The target is a phage protein from Enterobacterales.

Target sequence: MTPLMYERVRDMMVTQVLPATVITQPRYWRDTKQPKAAFVVFSPSGGSAIRKDLGSEYMVKVDVIGPKDSDSVADEIANLILSFVQDNPMPNDCIGHIENVGGFPRPMLSAEGRVVYSLLFACLYGE

Starting minibinder sequence: SRLNRIFRRAVEELEEEGLENISEKMVRDAAKMVLANNPDLSDEEIVRKVKRKYRHYARWKRRRR

Predicted complex (target, then binder):
Amino acid sequence: MTPLMYERVRDMMVTQVLPATVITQPRYWRDTKQPKAAFVVFSPSGGSAIRKDLGSEYMVKVDVIGPKDSDSVADEIANLILSFVQDNPMPNDCIGHIENVGGFPRPMLSAEGRVVYSLLFACLYGE
Amino acid sequence: SRLNRIFRRAVEELEEEGLENISEKMVRDAAKMVLANNPDLSDEEIVRKVKRKYRHYARWKRRRR
Repeated sequence: MTPLMYERVRDMMVTQVLPATVITQPRYWRDTKQPKAAFVVFSPSGGSAIRKDLGSEYMVKVDVIGPKDSDSVADEIANLILSFVQDNPMPNDCIGHIENVGGFPRPMLSAEGRVVYSLLFACLYGE
Repeated sequence: SRLNRIFRRAVEELEEEGLENISEKMVRDAAKMVLANNPDLSDEEIVRKVKRKYRHYARWKRRRR
């Protein structure tokens, strides 16, 4: 089965960007009840009309969710992701192009008091 | 360096083939990835892959809204 764009972005970031201690999840955040854990959640977020020629634009949302005991870890992870994408807009064969949209967003707080950054990327499938 | 030679040759060949407004940054990014994944291919084969990857990006960029 061919991975969807948000799955390709997840695999790229697990392999090339994120520390092994960061928990990644598809589609929705599911709290694992680990207060010191940080999470990154990958979900589809719309895009252009779908075309068969691999030329469609796919928007991927990447939610960085910090641990309960530190406000700065989410900053560090979000910056790591944004810096990597800026430096590597064609990171592998599966992703033809990836770029941030909207810049570095304002932080939010989850109901559990975790800092959250919702990052948005416009992505092109690789050939 | 090998990367610089591949990058410059890819830009030159794209220009010779009639592409305008080439983003040298994006050609370099494509060259970096293709070389890293295919170090044993000849420079000629790598340049062909770089140009193909860049043209795919360029077509998408022109069509974006």

All structures and binding outcomes here come from computed models of the complex, not from measurements.

Problem: The binder's Met26 rests against target Pro89 and Met90, its Arg52 pairs with target Glu127, and its His56 contacts target Leu54, Leu124, Tyr125 and Glu127. How should M26I+R52Y+H56S rank against the starting design?

Solution: Far below it in predicted binding, with no reliable placement on the target. Disturbing two contact patches at once may be responsible. The starting design remains the parent sequence, on which mutations are made.

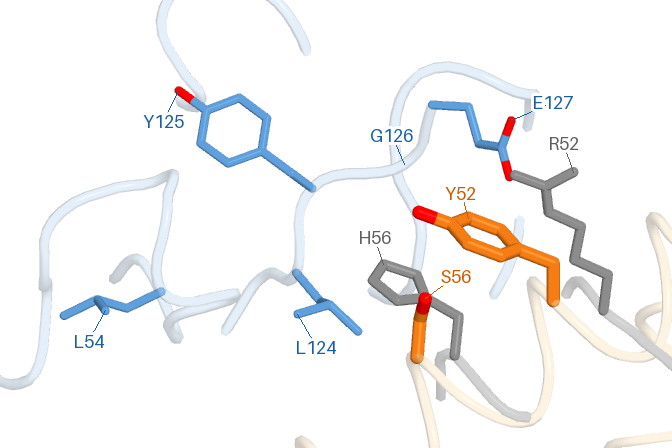
H56S and R52Y near target Leu54, Leu124 and Glu127, with old side chains gray, new ones orange and target residues blue. Here and below, any dashes link polar atoms that lie close in one sampled model; the description keeps to bonds found in a majority of the models.

Problem: In binder helix 2, Lys25 grazes target Gln86 and Pro89, while Met33 leans on target Asn92. Is K25L+M33G predicted to strengthen or weaken binding?

Solution: It is predicted to weaken it greatly. The modelled complex is too uncertain to show which mutation is responsible.

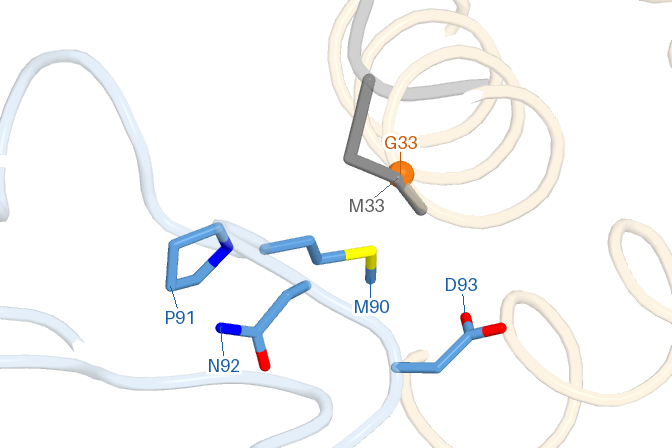
M33G beside target Met90, Pro91, Asn92 and Asp93.

Problem: Binder Ala30 lightly touches target Met90, binder Lys32 hydrogen-bonds to the target's Asp87 backbone, and binder Met33 meets target Asn92. Is A30M+K32L+M33S a stronger binder?

Solution: No, it is predicted to be much weaker, and finds no convincing pose. Methionine may crowd position 30, though its effect is not isolated.

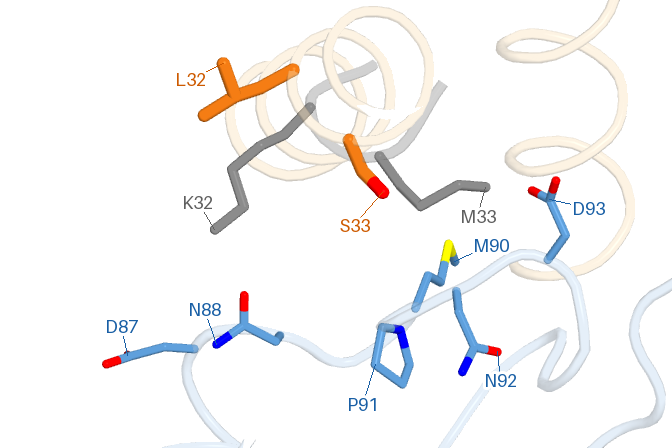
M33S and K32L near target Asp87, Asn88 and Asn92.

Problem: Binder Asn37 just reaches target Asp93, and Trp60 in binder helix 3 lies against target Glu57, His97 and Leu124. What verdict would you give N37S+W60Y?

Solution: Favourable; predicted binding rises sharply, and this becomes the parent sequence. Tyr60 still packs against target Glu57 and Leu124 and adds a hydrogen bond to Glu57. Ser37 has no steady partner, while binder Met33 gains contact with target Asp93. A ring that both packs and offers a hydroxyl to a carboxylate plausibly helps, although either mutation could contribute.

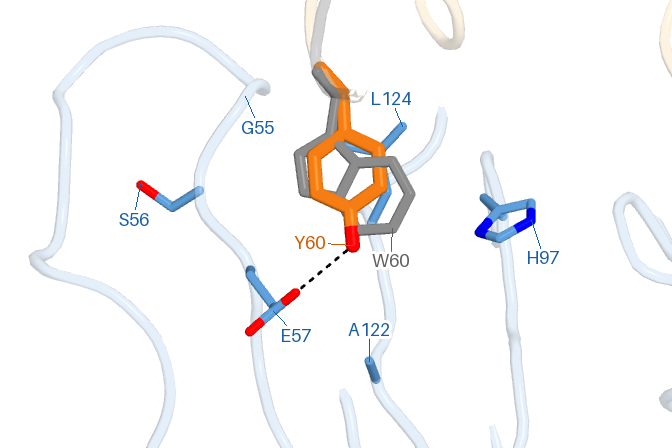
W60Y among target Glu57, His97 and Leu124.

Problem: Binder Arg52 and Arg64 form salt bridges with target Glu127 and Glu57, respectively, and binder Tyr60 also bonds to Glu57. Would R52E+Y60N+R64S be preferred over the parent sequence?

Solution: No, the parent is predicted to bind far better. The variant has no dependable pose, perhaps because it gives up a ring and two positive charges while placing an acid near target Glu127.

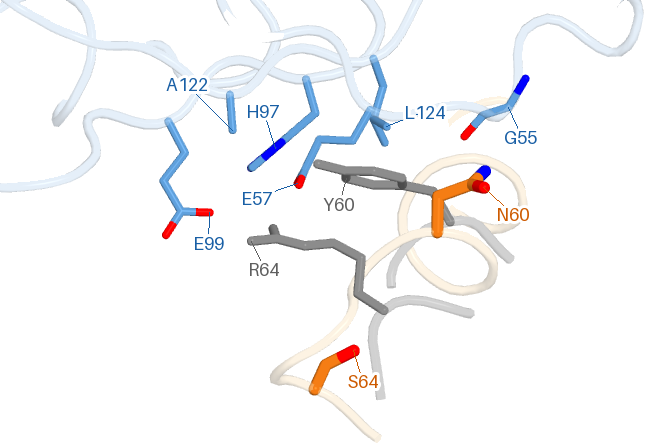
Y60N and R64S near target Glu57, Glu99 and Leu124.

Problem: Binder Met26 covers target Pro89 and Met90, while Asn38, in a binder loop, has no steady target contact. How does M26D+N38D fare against the parent sequence?

Solution: It fares much worse in the prediction, and its placement is uncertain. Burying a charged aspartate against that nonpolar patch is probably costly, though N38D may share the blame.

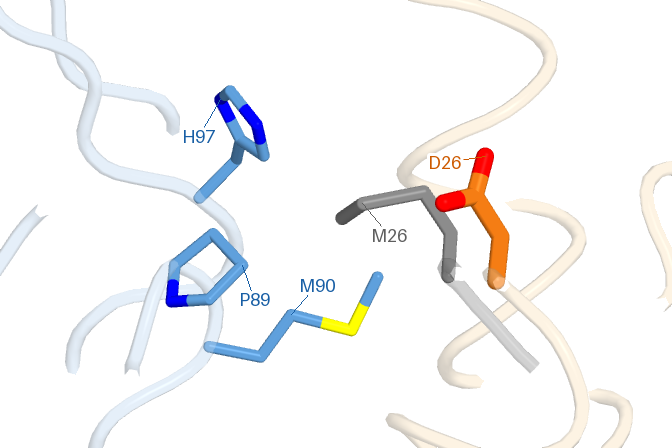
M26D facing target Pro89, Met90 and His97.

Problem: Binder Leu19 has no steady target partner, binder Asp29 touches target Pro89, and binder Met33 touches target Asn92 and Asp93. Binder His56 packs against the target's Leu54, Leu124 and Glu127, and hydrogen-bonds to its Glu127 and Tyr125 backbone. Where should L19F+D29S+M33G+H56I rank?

Solution: Above the parent sequence in predicted binding, so all four mutations carry forward. Ser29 adds a hydrogen bond to the target's Met90 backbone, Gly33 skims that loop, Ile56 keeps only target Leu54, and Phe19 stays clear.

Binder Lys25, Met26 and Ala30 gain contacts with target Gln86, His97 and Met90, respectively, while binder Lys32 and Arg59 lose their bonds to target Asp87 and Glu127. Smaller side chains may let helix 2 settle closer, but M33G also appeared in a losing pair, so context seems to matter.

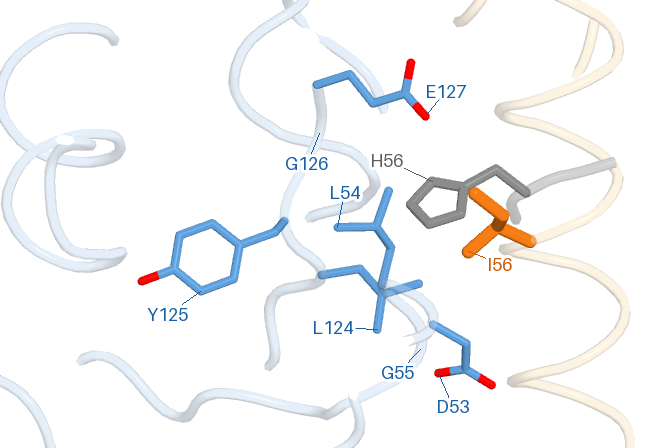
H56I beside target Leu54, Leu124, Tyr125 and Glu127.

Problem: Binder Met26 and Ala30 both press on target Met90, and in the current parent Ser37 hydrogen-bonds to the target's Asp93 backbone. Is M26Q+A30D+S37R expected to strengthen or weaken binding?

Solution: It is expected to weaken it severely, with no trustworthy pose. Polar groups probably suit the Met90 patch poorly, and arginine may be too bulky for serine's place.

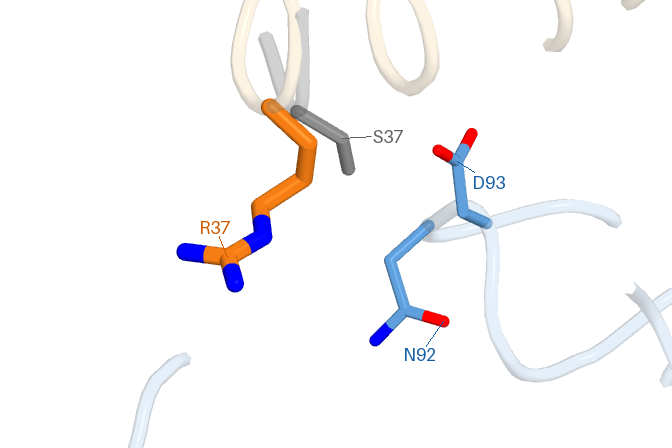
S37R near target Asn92 and Asp93, with the variant laid onto the parent's pose.

Problem: Binder Ser29 contacts target Pro89 and Met90, while binder Ser37 and Asn38 now both hydrogen-bond to target Asp93. Is S29K+S37D+N38D a stronger binder?

Solution: No, its computed binding is far weaker, and no clear arrangement emerges. Two new carboxylates would likely repel target Asp93, and lysine may not fit at position 29.

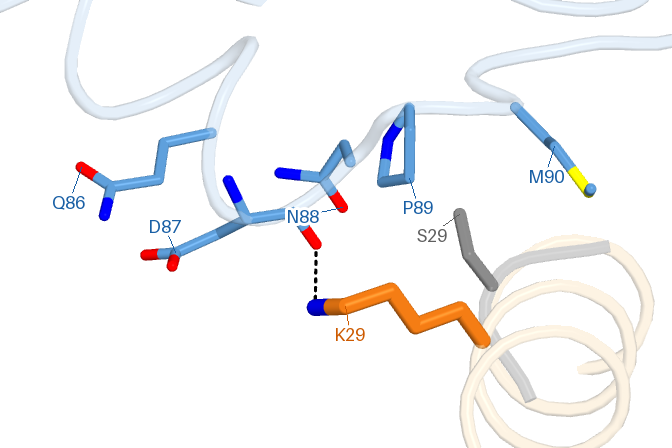
S29K beside target Asn88, Pro89 and Met90.

Problem: Binder Lys53 packs against target Met90 and Gly96 and bonds to the target backbone at Asn92 and Ile95. Binder Ser29 bonds to the target's Met90 backbone, and binder Arg63 pairs with target Asp53. What is your verdict on S29I+K53L+R63H?

Solution: Unfavourable; predicted binding drops steeply. Ile29 and Leu53 still pack but make no backbone hydrogen bonds, His63 disengages, and binder Lys25 and Met26 lose contacts. Nonpolar packing apparently cannot replace these polar links.

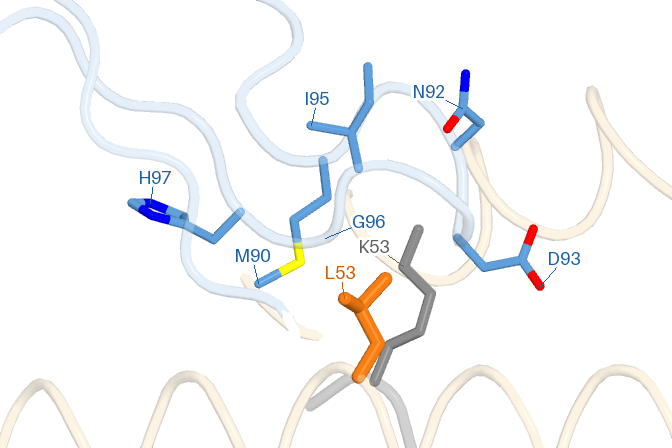
K53L among target Met90, Asn92, Ile95 and Gly96.

Problem: Binder Tyr60 lies against target Glu57 and Leu124 and hydrogen-bonds to Glu57. Would Y60F be preferred over the parent sequence?

Solution: No, the parent binds much better in the model. Phe60 packs against target Gly55, Glu57 and Leu124 without the hydrogen bond, and binder Ile56 and Lys61 lose contacts with target Leu54 and Glu99. Since only the hydroxyl is removed, its bond probably helps seat helix 3.

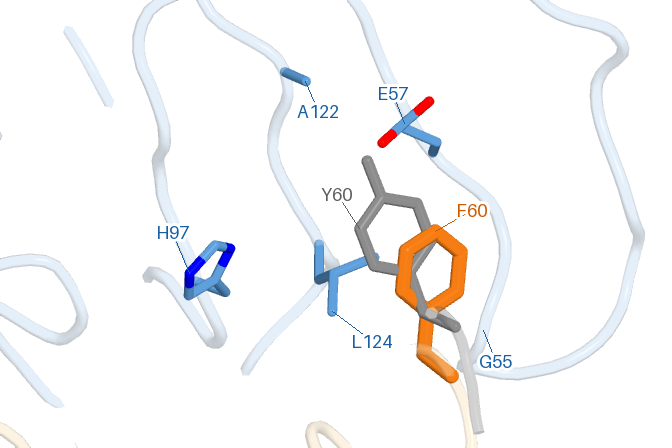
Y60F near target Gly55, Glu57 and Leu124.

Problem: Binder Ser29, Asn38 and Tyr60 hydrogen-bond to target Met90, Asp93 and Glu57, respectively, and binder Val34 brushes Asp93. How does S29W+V34K+N38Y+Y60S fare?

Solution: Far worse than the parent sequence in predicted binding, with no credible docking. Added bulk may push the binder off the target loop, while Ser60 is likely too short to replace tyrosine.

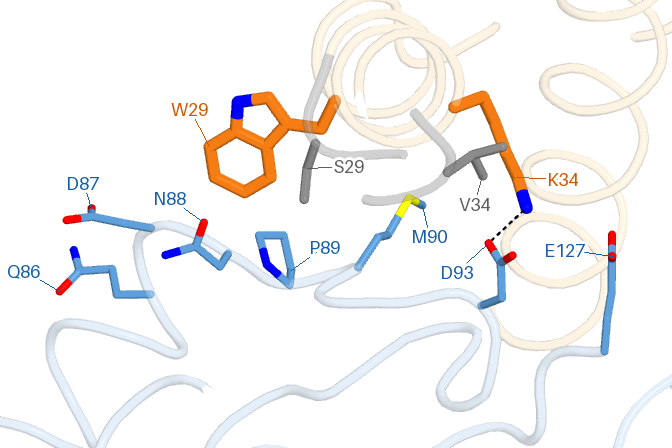
S29W and V34K near target Pro89, Met90 and Asp93.

Problem: Ala36, in binder helix 2, makes no consistent contact with the target. How should A36G rank against the parent sequence?

Solution: Above it in predicted binding, and the mutation is kept. Gly36 has no steady target partner either, so the contacts do not explain the gain.

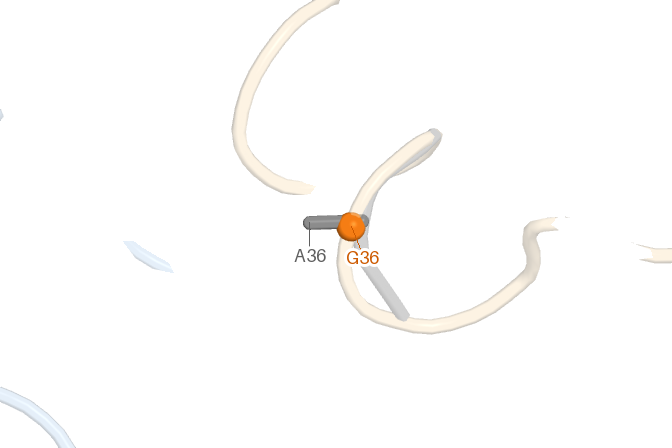
A36G, with no target residue close enough to be drawn.

Problem: Binder Asp40 sits in a loop without steady target contact, while binder Lys61 and Arg64 form salt bridges with target Glu99 and Glu57. Is D40G+K61A+R64K predicted to strengthen or weaken binding?

Solution: It is predicted to strengthen it, and becomes the parent sequence. Lys64 preserves the bridge to target Glu57, while Gly40 and Ala61 make no lasting contacts. The Glu99 bridge seems dispensable, but the source of the gain is unclear.

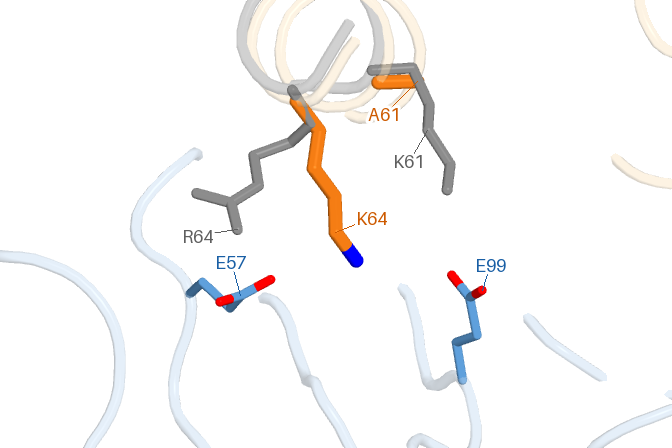
R64K and K61A with target Glu57 and Glu99.

Problem: Binder Tyr60 still joins target Glu57 by a hydrogen bond and rests on target Leu124. Is Y60L a stronger binder?

Solution: No, it is predicted to be much weaker. Leu60 reaches only target Leu124, and binder Arg63 loses a hydrogen bond to the target's Gly55 backbone. As with phenylalanine, hydrophobic contact alone appears insufficient.

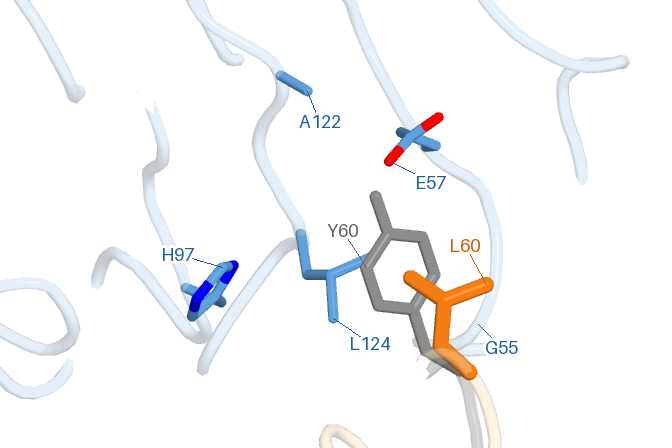
Y60L beside target Gly55, Glu57 and Leu124.

Problem: Binder Gly33 skims the target loop from Met90 to Asp93, and binder Asn38 and Tyr60 bond to target Asp93 and Glu57. What verdict does G33R+N38K+Y60N earn?

Solution: Unfavourable; computed binding falls heavily, leaving the pose unresolved. Arginine may collide with the loop, and losing the tyrosine probably hurts as well.

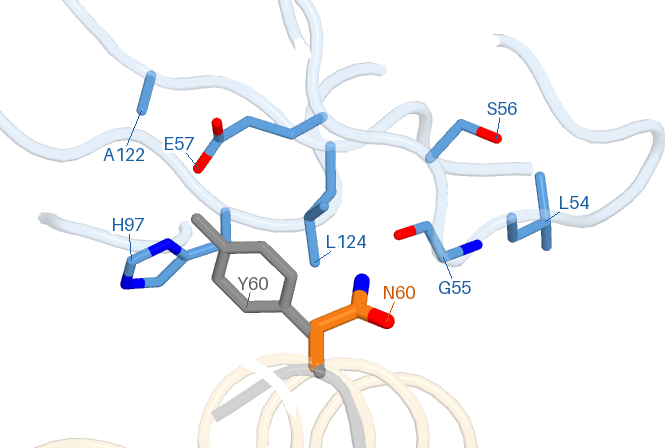
Y60N near target Glu57 and Leu124, with the variant laid onto the parent's pose.

Problem: Neither Ala31 in binder helix 2 nor Ala61 in binder helix 3 steadily touches the target. Would A31Y+A61V be preferred over the parent sequence?

Solution: No, the parent is predicted to bind far better. Neither new side chain engages the target, though binder Lys53 loses its packing against target Gly96. Extra bulk might shift the helices, but the contacts hardly explain so large a loss.

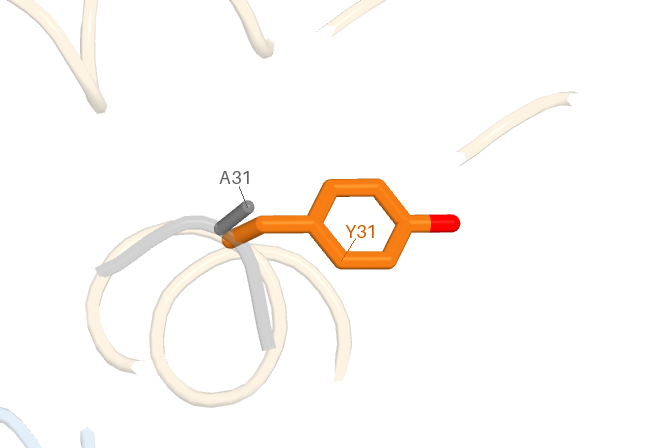
A31Y, with no target residue near enough to show.

The best design overall, predicted to bind far better than the start, carries L19F+D29S+M33G+A36G+N37S+D40G+H56I+W60Y+K61A+R64K.

Final sequence: SRLNRIFRRAVEELEEEGFENISEKMVRSAAKGVLGSNPGLSDEEIVRKVKRKYRIYARYARRKR

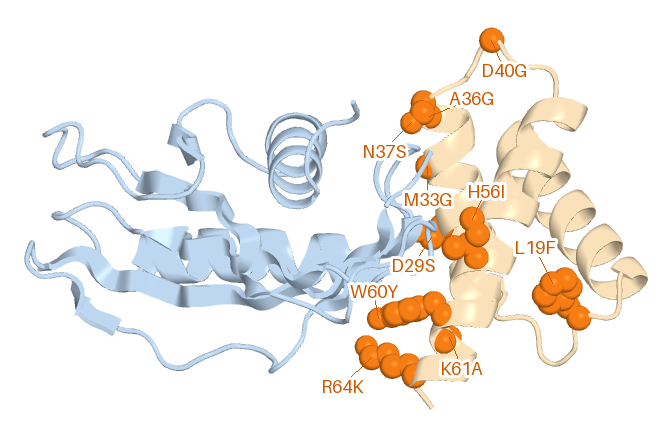
The final complex, with the target pale blue, the binder pale orange and side chains that differ from the start as orange spheres.

The predictions favor a binder whose helix 2 fits closely against the target loop from Pro89 to Asp93. That means nonpolar Met26 and Ala30 against target Met90, a tiny residue at 33, and compact hydrogen-bonding side chains at 29, 37 and neighbouring loop position 38.

On binder helix 3, the best-supported preference is Tyr60, which both packs against target Leu124 and bonds to target Glu57. The favored design also sets Lys53 against the target loop's backbone, Ile56 on target Leu54, and Tyr57 on target Met90 and His97. Its positive Lys49, Arg52 and Lys64 meet target Asp93, Glu127 and Glu57, respectively.

The models argue against purely nonpolar replacements for binder Tyr60. Less certainly, because these mutations came in groups, they also disfavor acids facing target Met90, Asp93 or Glu127, bulky replacements along helix 2, and loss of the hydrogen bonds made by binder Ser29 and Lys53.